# Side-chain replacements in a minibinder against a scytalone dehydratase-like protein

The target is a scytalone dehydratase-like domain-containing protein from leotiomyceta.

Target sequence: MDPSVGSELAYILKEVTFEWADSYDAKDWNRLRKILAPTLRVDYSEVTGESLKVVSRDEFVGIVSSENFVGDPLVDTQHLVGASRFTRASEDEVQGFHQIRAAHQRYTSPDKTQVEAKGHGHALIRHDYKKIDGKWLLAGLKPTVRWNEYDFEKIFKGH

Starting minibinder: MLSKEEKAERAKLFQKAFKEIQEEYHRIKEEYGIPAITFPKFLVQKLKENGLTEFSPYVLAMI

Co-folded model of the target and the binder:
Amino acid sequence: MDPSVGSELAYILKEVTFEWADSYDAKDWNRLRKILAPTLRVDYSEVTGESLKVVSRDEFVGIVSSENFVGDPLVDTQHLVGASRFTRASEDEVQGFHQIRAAHQRYTSPDKTQVEAKGHGHALIRHDYKKIDGKWLLAGLKPTVRWNEYDFEKIFKGH
Amino acid sequence: MLSKEEKAERAKLFQKAFKEIQEEYHRIKEEYGIPAITFPKFLVQKLKENGLTEFSPYVLAMI
């Protein structure tokens, strides 16, 4: 067997990724902030073709929590994390690879009785973890979207 | 560095462009079927064409 990490560390890292996913779905940006490294390497090249970017924790939270995106109260999400695999890069650095299905549903109004749009992402996401001051934190992301279902382009309004 | 007013003006330009880009992508889907290009990739390309690349990081919210 080629163990990427031990089972105890794998569990800790899955908890970091769970907090990432569920913080989006709960729109709990304090939870998100708590599991982020001070800076993150964000590699959306497989999604957009753009080069890797480095952002601060505050920039990352500000982008995701924006009312243009996941912060929009009319948009509900579920970032379902499936099977995971981990590869240790060094004593303080691990890569996790996660199957993910991100469901999105936009409503017409705050009472959420009528759906305006549905749009989902089917993806593999790499999470990069870094141990900082004894704590494992999310320090990078690289999604590979396999396909989108329904009308993903209608989910976010960009304000 | 941009002033507070200049940042607000850029955000308004982004809002207009984003809406137009969403509508364009959807029209292509309706007329020609599902495009090979995904919406996040289309968005980034269109933001670049509109001189709004400072907003490309917003794709971080798109999974």
């Amino acid at each position: 067997m080629d163990p990427s990490v031990g089972s105890e560390l794998a569990y800790i890292l899955k908890e970091v990724t769970f907090e990432w996913a569920d913080s989006y779905d709960a729109k709990d940006w304090n939870r998100l902030r708590k599991i982020l490294a001070p800076t993150l390497r964000v590699d959306y090249s497989e999604v957009t073709g753009e080069s890797l970017k480095v952002v601060s924790r505050d920039e990352f939270v500000g982008i995701v929590s924006s009312e243009n995106f996941v912060g929009d109260p009319l948009v509900d999400t579920q970032h379902l994390v499936g099977a995971s695999r981990f590869t240790r890069a060094s004593e303080d650095e691990v890569q996790g690879f996660h199957q993910i299905r991100a469901a999105h549903q936009r409503y017409t109004s705050p009472d959420k009785t009528q759906v305006e749009a549905k749009g989902h992402g089917h993806a593999l996401i790499r999470h990069d973890y870094k141990k900082i001051d004894g704590k494992w934190l999310l320090a990078g992301l690289k999604p590979t979207v396999r396909w989108n279902e329904y009308d993903f382009e209608k989910i976010f309004k960009g304000h | 560095m941009l002033s507070k007013e200049e940042k607000a003006e850029r955000a308004k330009l982004f809002q207009k462009a984003f809406k137009e880009i969403q509508e364009e992508y959807h029209r292509i889907k309706e007329e020609y079927g599902i495009p090979a290009i995904t919406f996040p990739k289309f968005l980034v390309q269109k933001l670049k064409e509109n001189g709004l690349t400072e907003f490309s990081p917003y794709v971080l919210a798109m999974i």

All structures and binding changes below come from a model's assessment of each variant's interface, so they are computed rather than measured.

## 1. S56T+V59I

For S56T+V59I, the model expects binding to hold. Both replacements sit in the binder's third helix. Thr56 only grazes target Glu50, as serine does, while position 59 trades target Tyr44 for Thr48. Binder Lys48 gains a salt bridge to target Glu50, and binder Pro57 loses contact with target Lys53. These exchanges may cancel out, and the starting sequence remains the working design.

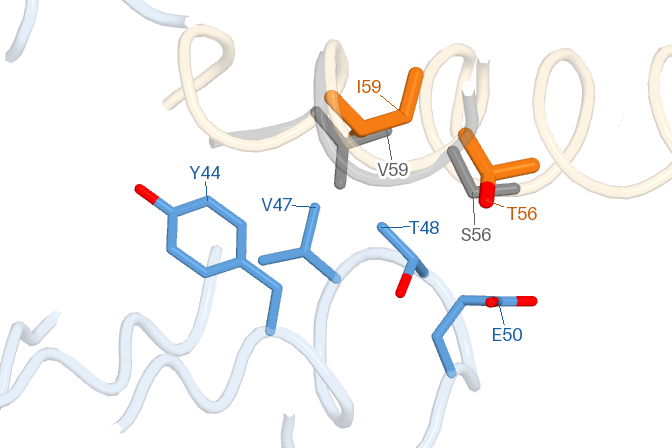
S56T+V59I, with old side chains in gray, new ones in orange, and target Tyr44, Val47, Thr48 and Glu50 in blue. Each close-up shows one of several predicted models, with close polar atoms joined by dashes; the text counts only contacts that most of the models share.

## 2. V44L

The predicted affinity conferred by V44L exceeds that of the working design. In the binder's second helix, Val44 rests against target Thr48, whereas leucine reaches target Tyr44 and Val47. The longer side chain probably covers this hydrophobic patch better. Binder Lys48 also gains a hydrogen bond to the backbone of target Thr48, and the backbone of binder Leu60 gains one to target Tyr24. V44L is carried forward.

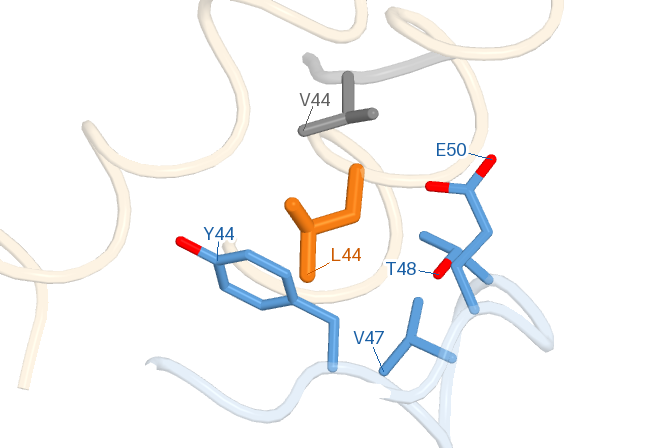
V44L beside target Tyr44, Val47, Thr48 and Glu50.

## 3. H26Q+P57L

H26Q+P57L is predicted to weaken binding. In the binder's first helix, His26 hydrogen-bonds to target Glu153 and Lys154. Glutamine touches both but makes neither bond. In the third helix, Leu57 keeps proline's contact with target Val55 and adds target Val42, Tyr44, Lys53 and Ile63. The lost bonds may outweigh the extra packing, though this variant cannot separate the two replacements. Neither is kept.

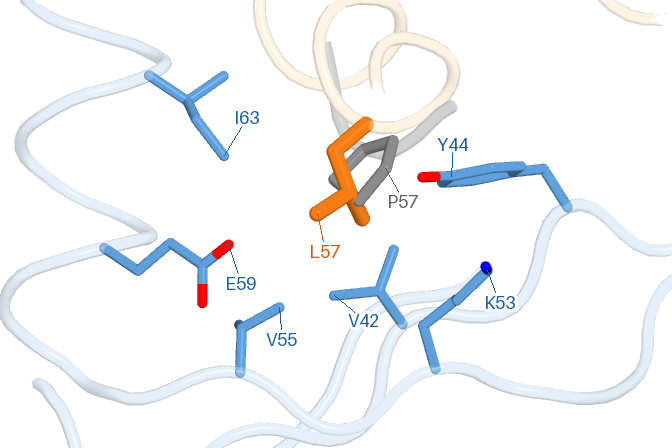
P57L among target Val42, Tyr44, Lys53, Val55, Glu59 and Ile63.

## 4. P57L

With P57L alone, the modelled interaction keeps the strength of the working design. Leucine again spreads across the patch around target Val55, but the hydrogen bonds that binder Lys48 and Leu60 gain in variant 2 disappear, perhaps offsetting the packing. This points to H26Q as the likely cost in variant 3. The binder keeps Pro57.

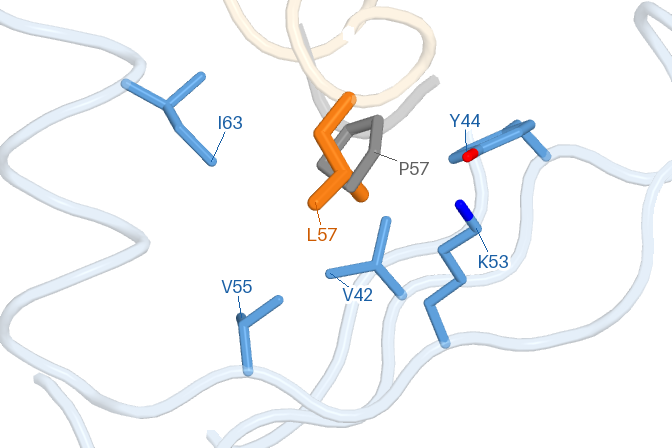
P57L with target Val42, Tyr44, Lys53, Val55 and Ile63.

## 5. Q22N

For Q22N, the model expects binding to fall. Gln22, in the binder's first helix, hydrogen-bonds to the target backbone at both Glu153 and Phe156. Asparagine keeps only the second bond. It carries the same amide on a side chain one carbon shorter, which apparently cannot span both sites. Gln22 stays.

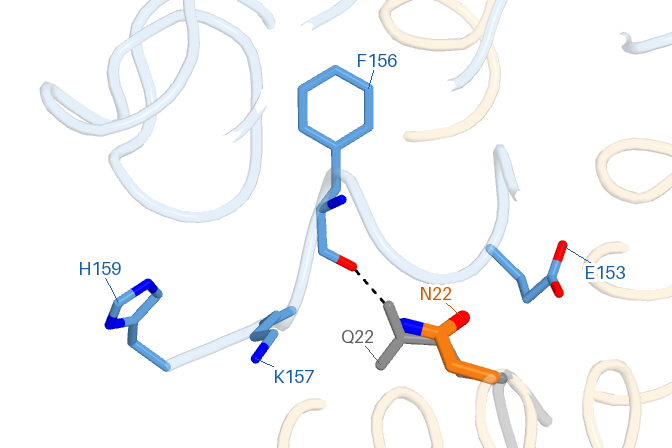
Q22N near target Glu153, Phe156, Lys157 and His159.

## 6. P40E+V59I

The computed affinity of P40E+V59I exceeds that of the working design. In the binder's second helix, Pro40 touches target Phe152. Glutamate keeps that contact, adds target Val145 and hydrogen-bonds to target Asn148, which proline's side chain cannot do. Binder position 59 lies against target Tyr44 either way. The new bond is a plausible contributor, but the replacements arrive together, and both are carried forward.

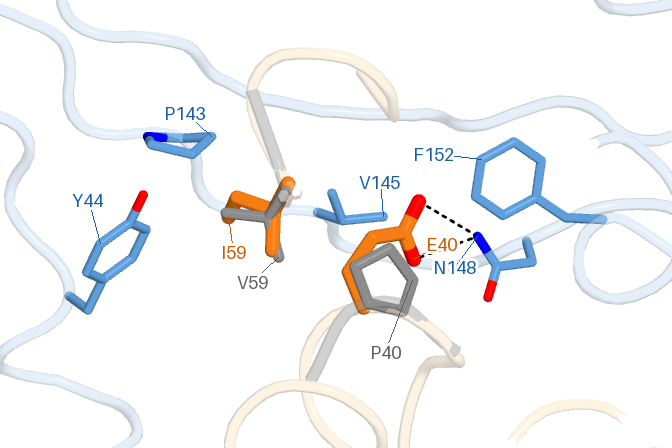
P40E+V59I with target Tyr44, Pro143, Val145, Asn148 and Phe152.

## 7. P57L

On the updated working design, P57L is predicted to leave binding unchanged. Proline already touches target Lys53 and Val55. Leucine adds target Val42 and Ile63, while binder Leu60 loses target Leu141. Extra hydrophobic contact here again brings no apparent net benefit, so the binder retains Pro57.

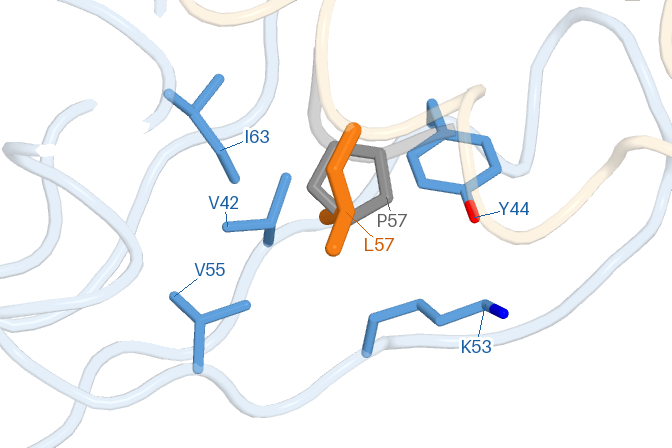
P57L against target Val42, Tyr44, Lys53, Val55 and Ile63.

## 8. I63V

The modelled interaction of the I63V variant is about as strong as that of the working design. The binder's last residue still contacts target Trp20 and Pro143 and picks up target Ile125, but its backbone hydrogen bonds to target His79 and His104 are lost. This site seems to accept either branched hydrophobic side chain. Isoleucine stays.

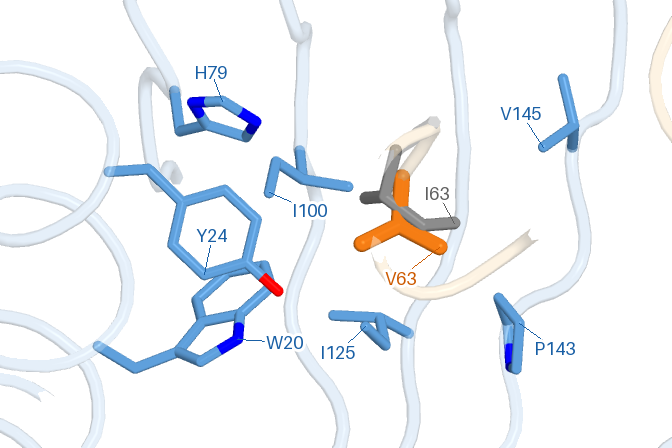
I63V among target Trp20, Tyr24, His79, Ile100, Ile125, Pro143 and Val145.

## 9. Q22E

For Q22E, the model expects weaker binding. Glutamate touches target Glu153 and forms a salt bridge with target Lys154, but loses both of glutamine's hydrogen bonds to the target backbone. An amide can donate hydrogen bonds to backbone carbonyls, and a carboxylate cannot. Together with Q22N, this suggests that both length and donor ability matter. Binder Gln22 is retained.

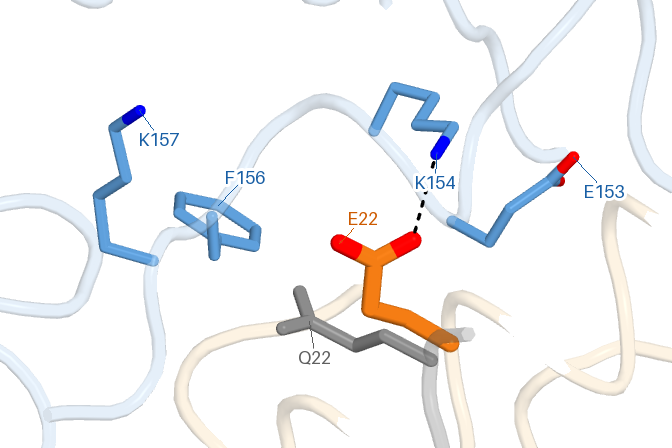
Q22E beside target Glu153, Lys154, Phe156 and Lys157.

## 10. F39R+K41I

The predicted affinity of F39R+K41I trails far behind that of the working design. In the binder's second helix, Phe39 normally lies against target Phe152 and Glu153, and binder Lys41 against target Val47. The model cannot place the variant reliably, so its contacts are unknown. Swapping an aromatic ring for a charge could disrupt packing, but neither replacement is tested alone. Both are dropped.

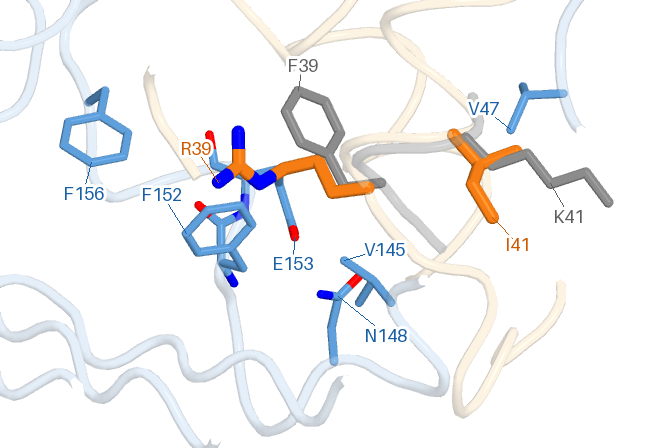
F39R+K41I laid onto the earlier design's pose, with target Val47, Val145, Asn148, Phe152, Glu153 and Phe156.

## 11. T53E+M62W

T53E+M62W is predicted to reduce binding. Position 53, in the binder's third helix, only brushes target Lys53 before and after. In the binder's tail, Trp62 meets the same aromatic cluster as methionine: target Phe69, Phe152 and Phe156. A bulky, rigid ring might fit less comfortably than a flexible chain, but the contacts do not explain the loss. Neither replacement is kept.

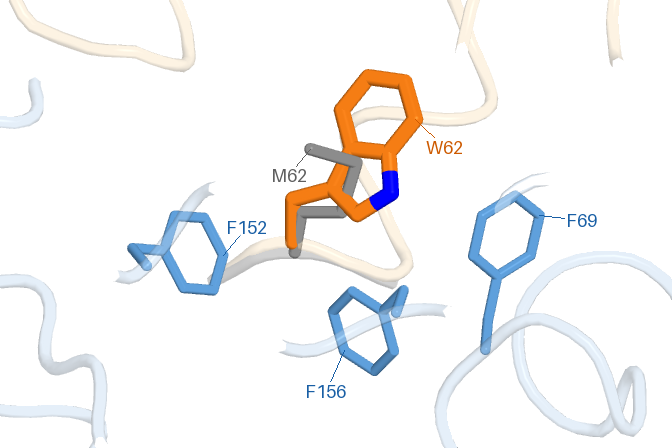
M62W with target Phe69, Phe152 and Phe156.

## 12. E40K+M62R

The modelled interaction of E40K+M62R is far weaker than that of the working design. No trustworthy bound arrangement emerges, leaving only the old contacts as a guide. Lysine reverses the charge of the binder residue that bonds to target Asn148, and arginine puts a charge where methionine sits among target phenylalanines. Either could be costly, and both are discarded.

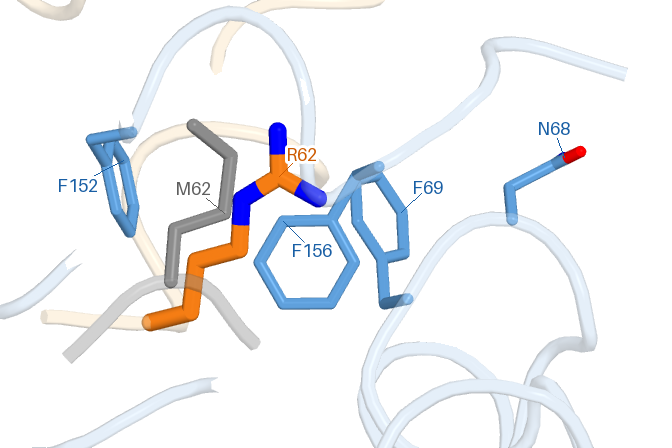
M62R near target Asn68, Phe69, Phe152 and Phe156.

## 13. S56L

For S56L, the model expects binding to rise. At this position in the binder's third helix, serine and leucine both touch target Tyr44 and hydrogen-bond to it through their backbone. The unchanged contacts do not account for the gain, although leucine may cover the ring better and generally favors helices more than serine does. S56L joins the working design.

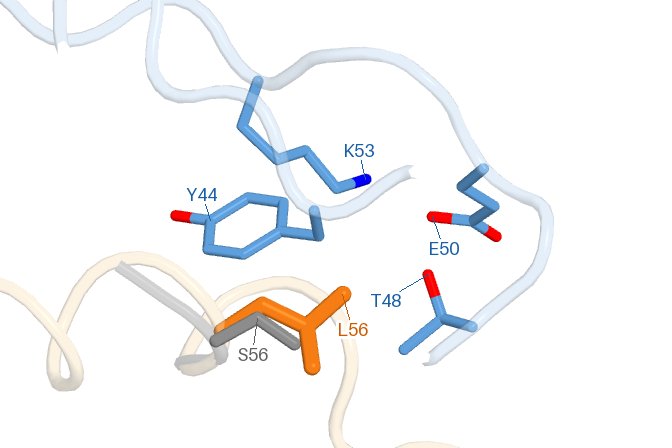
S56L beside target Tyr44, Thr48, Glu50 and Lys53.

## 14. T38Q+L44I

The computed affinity of T38Q+L44I falls far below that of the working design. Gln38, in the loop before the binder's second helix, keeps threonine's contacts with target Val145 and Trp147. Binder Ile44 keeps target Val47 but loses Tyr44, and binder Phe39 loses its backbone hydrogen bond to target Asn148. Isoleucine branches close to the backbone, like valine, and may be the wrong shape, though T38Q could also contribute. Neither is kept.

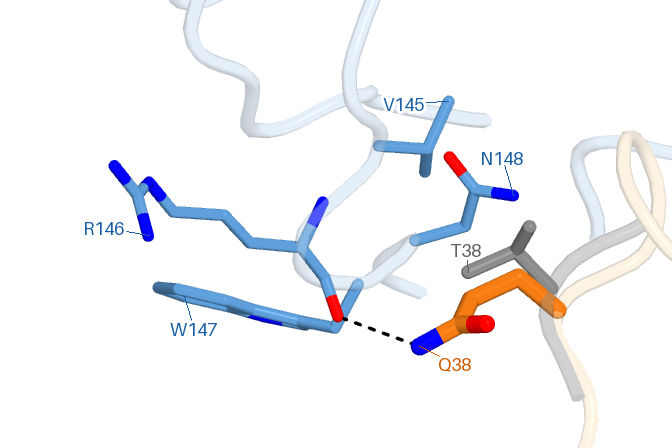
T38Q with target Val145, Arg146, Trp147 and Asn148.

## 15. E40P

E40P, which restores the starting residue, is predicted to weaken binding. Proline still contacts target Val145 and Phe152, but the hydrogen bond to target Asn148 is gone. Since binder Ile59 remains, this variant isolates position 40 and suggests that the bond is what makes glutamate useful. Binder Glu40 stays.

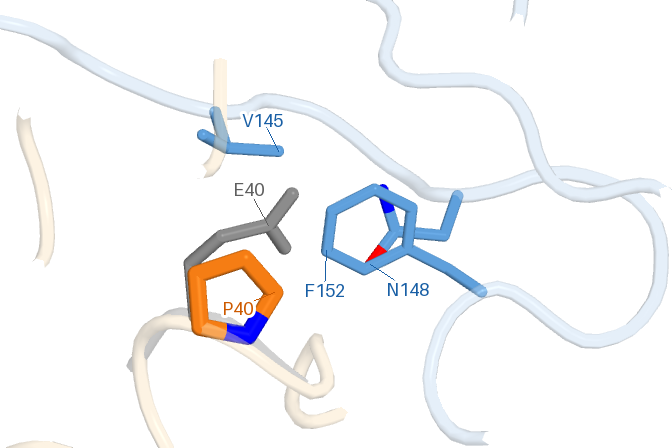
E40P near target Val145, Asn148 and Phe152.

## 16. L44F

The modelled interaction of the L44F variant loses a great deal of strength against the working design. Phenylalanine touches target Val47 and Thr48 but gives up leucine's contact with target Tyr44. The hydrogen bonds from binder Lys48 to target Thr48 and from binder Leu60 to target Tyr24 also vanish. The ring may be too bulky to let its neighbors seat properly, and leucine stays.

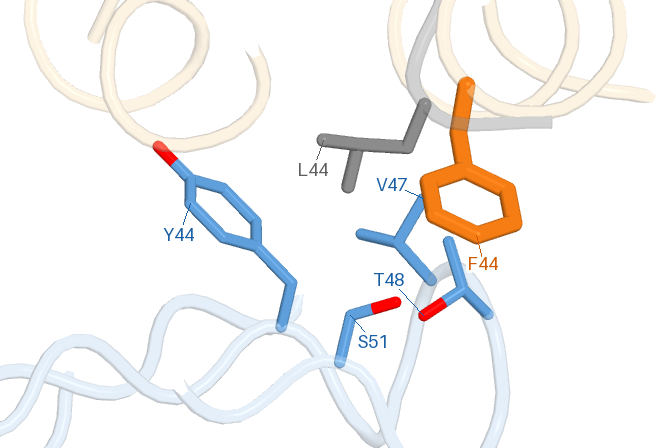
L44F beside target Tyr44, Val47, Thr48 and Ser51.

## 17. L44K

For L44K, the model expects binding to fall sharply. Lysine loses target Tyr44 and only skims Val47. Binder Lys41 also loses target Val47, and binder His26 loses its hydrogen bond to target Lys154. A charged side chain probably suits this hydrophobic patch poorly, with effects that spread across the interface. The replacement is dropped.

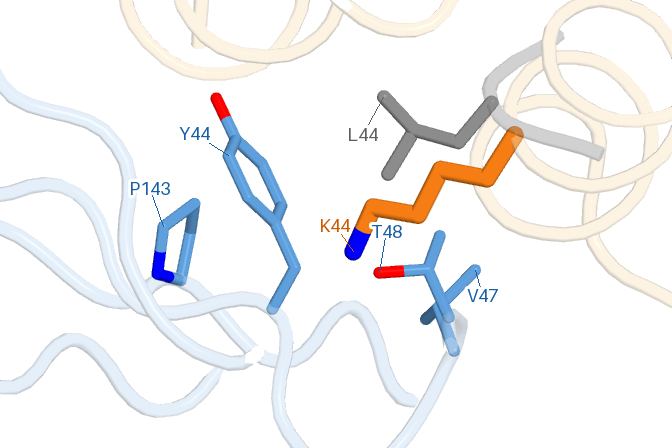
L44K with target Tyr44, Val47, Thr48 and Pro143.

## The final design and what the target wants

The best design overall is variant 13, which carries P40E+V44L+S56L+V59I. It is predicted to bind far better than the starting minibinder, and its interface is modelled with confidence.

Final sequence: MLSKEEKAERAKLFQKAFKEIQEEYHRIKEEYGIPAITFEKFLLQKLKENGLTEFLPYILAMI

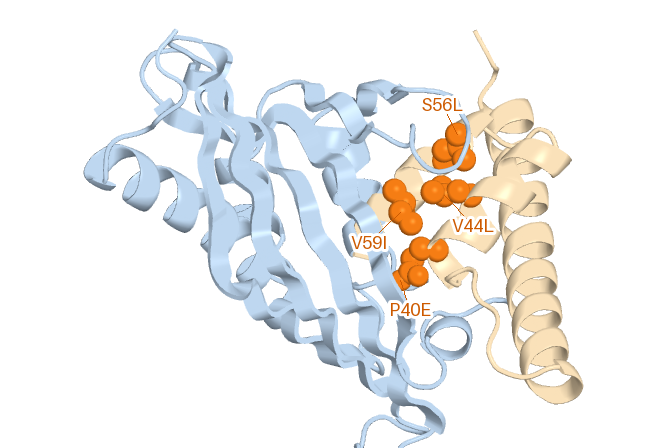
The whole final complex, with the target in pale blue, the binder in pale orange and side chains that differ from the start as orange spheres.

The predictions favor well-fitted hydrophobic cover around target Tyr44 and Val47. Leucine is the best residue tried at binder position 44, ahead of valine and far ahead of phenylalanine and lysine, and it also improves on serine at binder position 56. Binder Phe39 and Met62 meet the target's phenylalanines and probably should stay hydrophobic, although the evidence comes only from paired replacements.

Along the target's C-terminal stretch, the predictions favor specific hydrogen bonds: binder Gln22 to the backbone, binder Glu40 to target Asn148 and, by inference, binder His26 to target Glu153 and Lys154.

Binder positions 57 and 63 are more forgiving, accepting leucine and valine respectively with no predicted gain. The changes to avoid are those that put a ring or a charge at binder position 44, shorten or charge the amide at 22, or give up the hydrogen bonds at 26 and 40.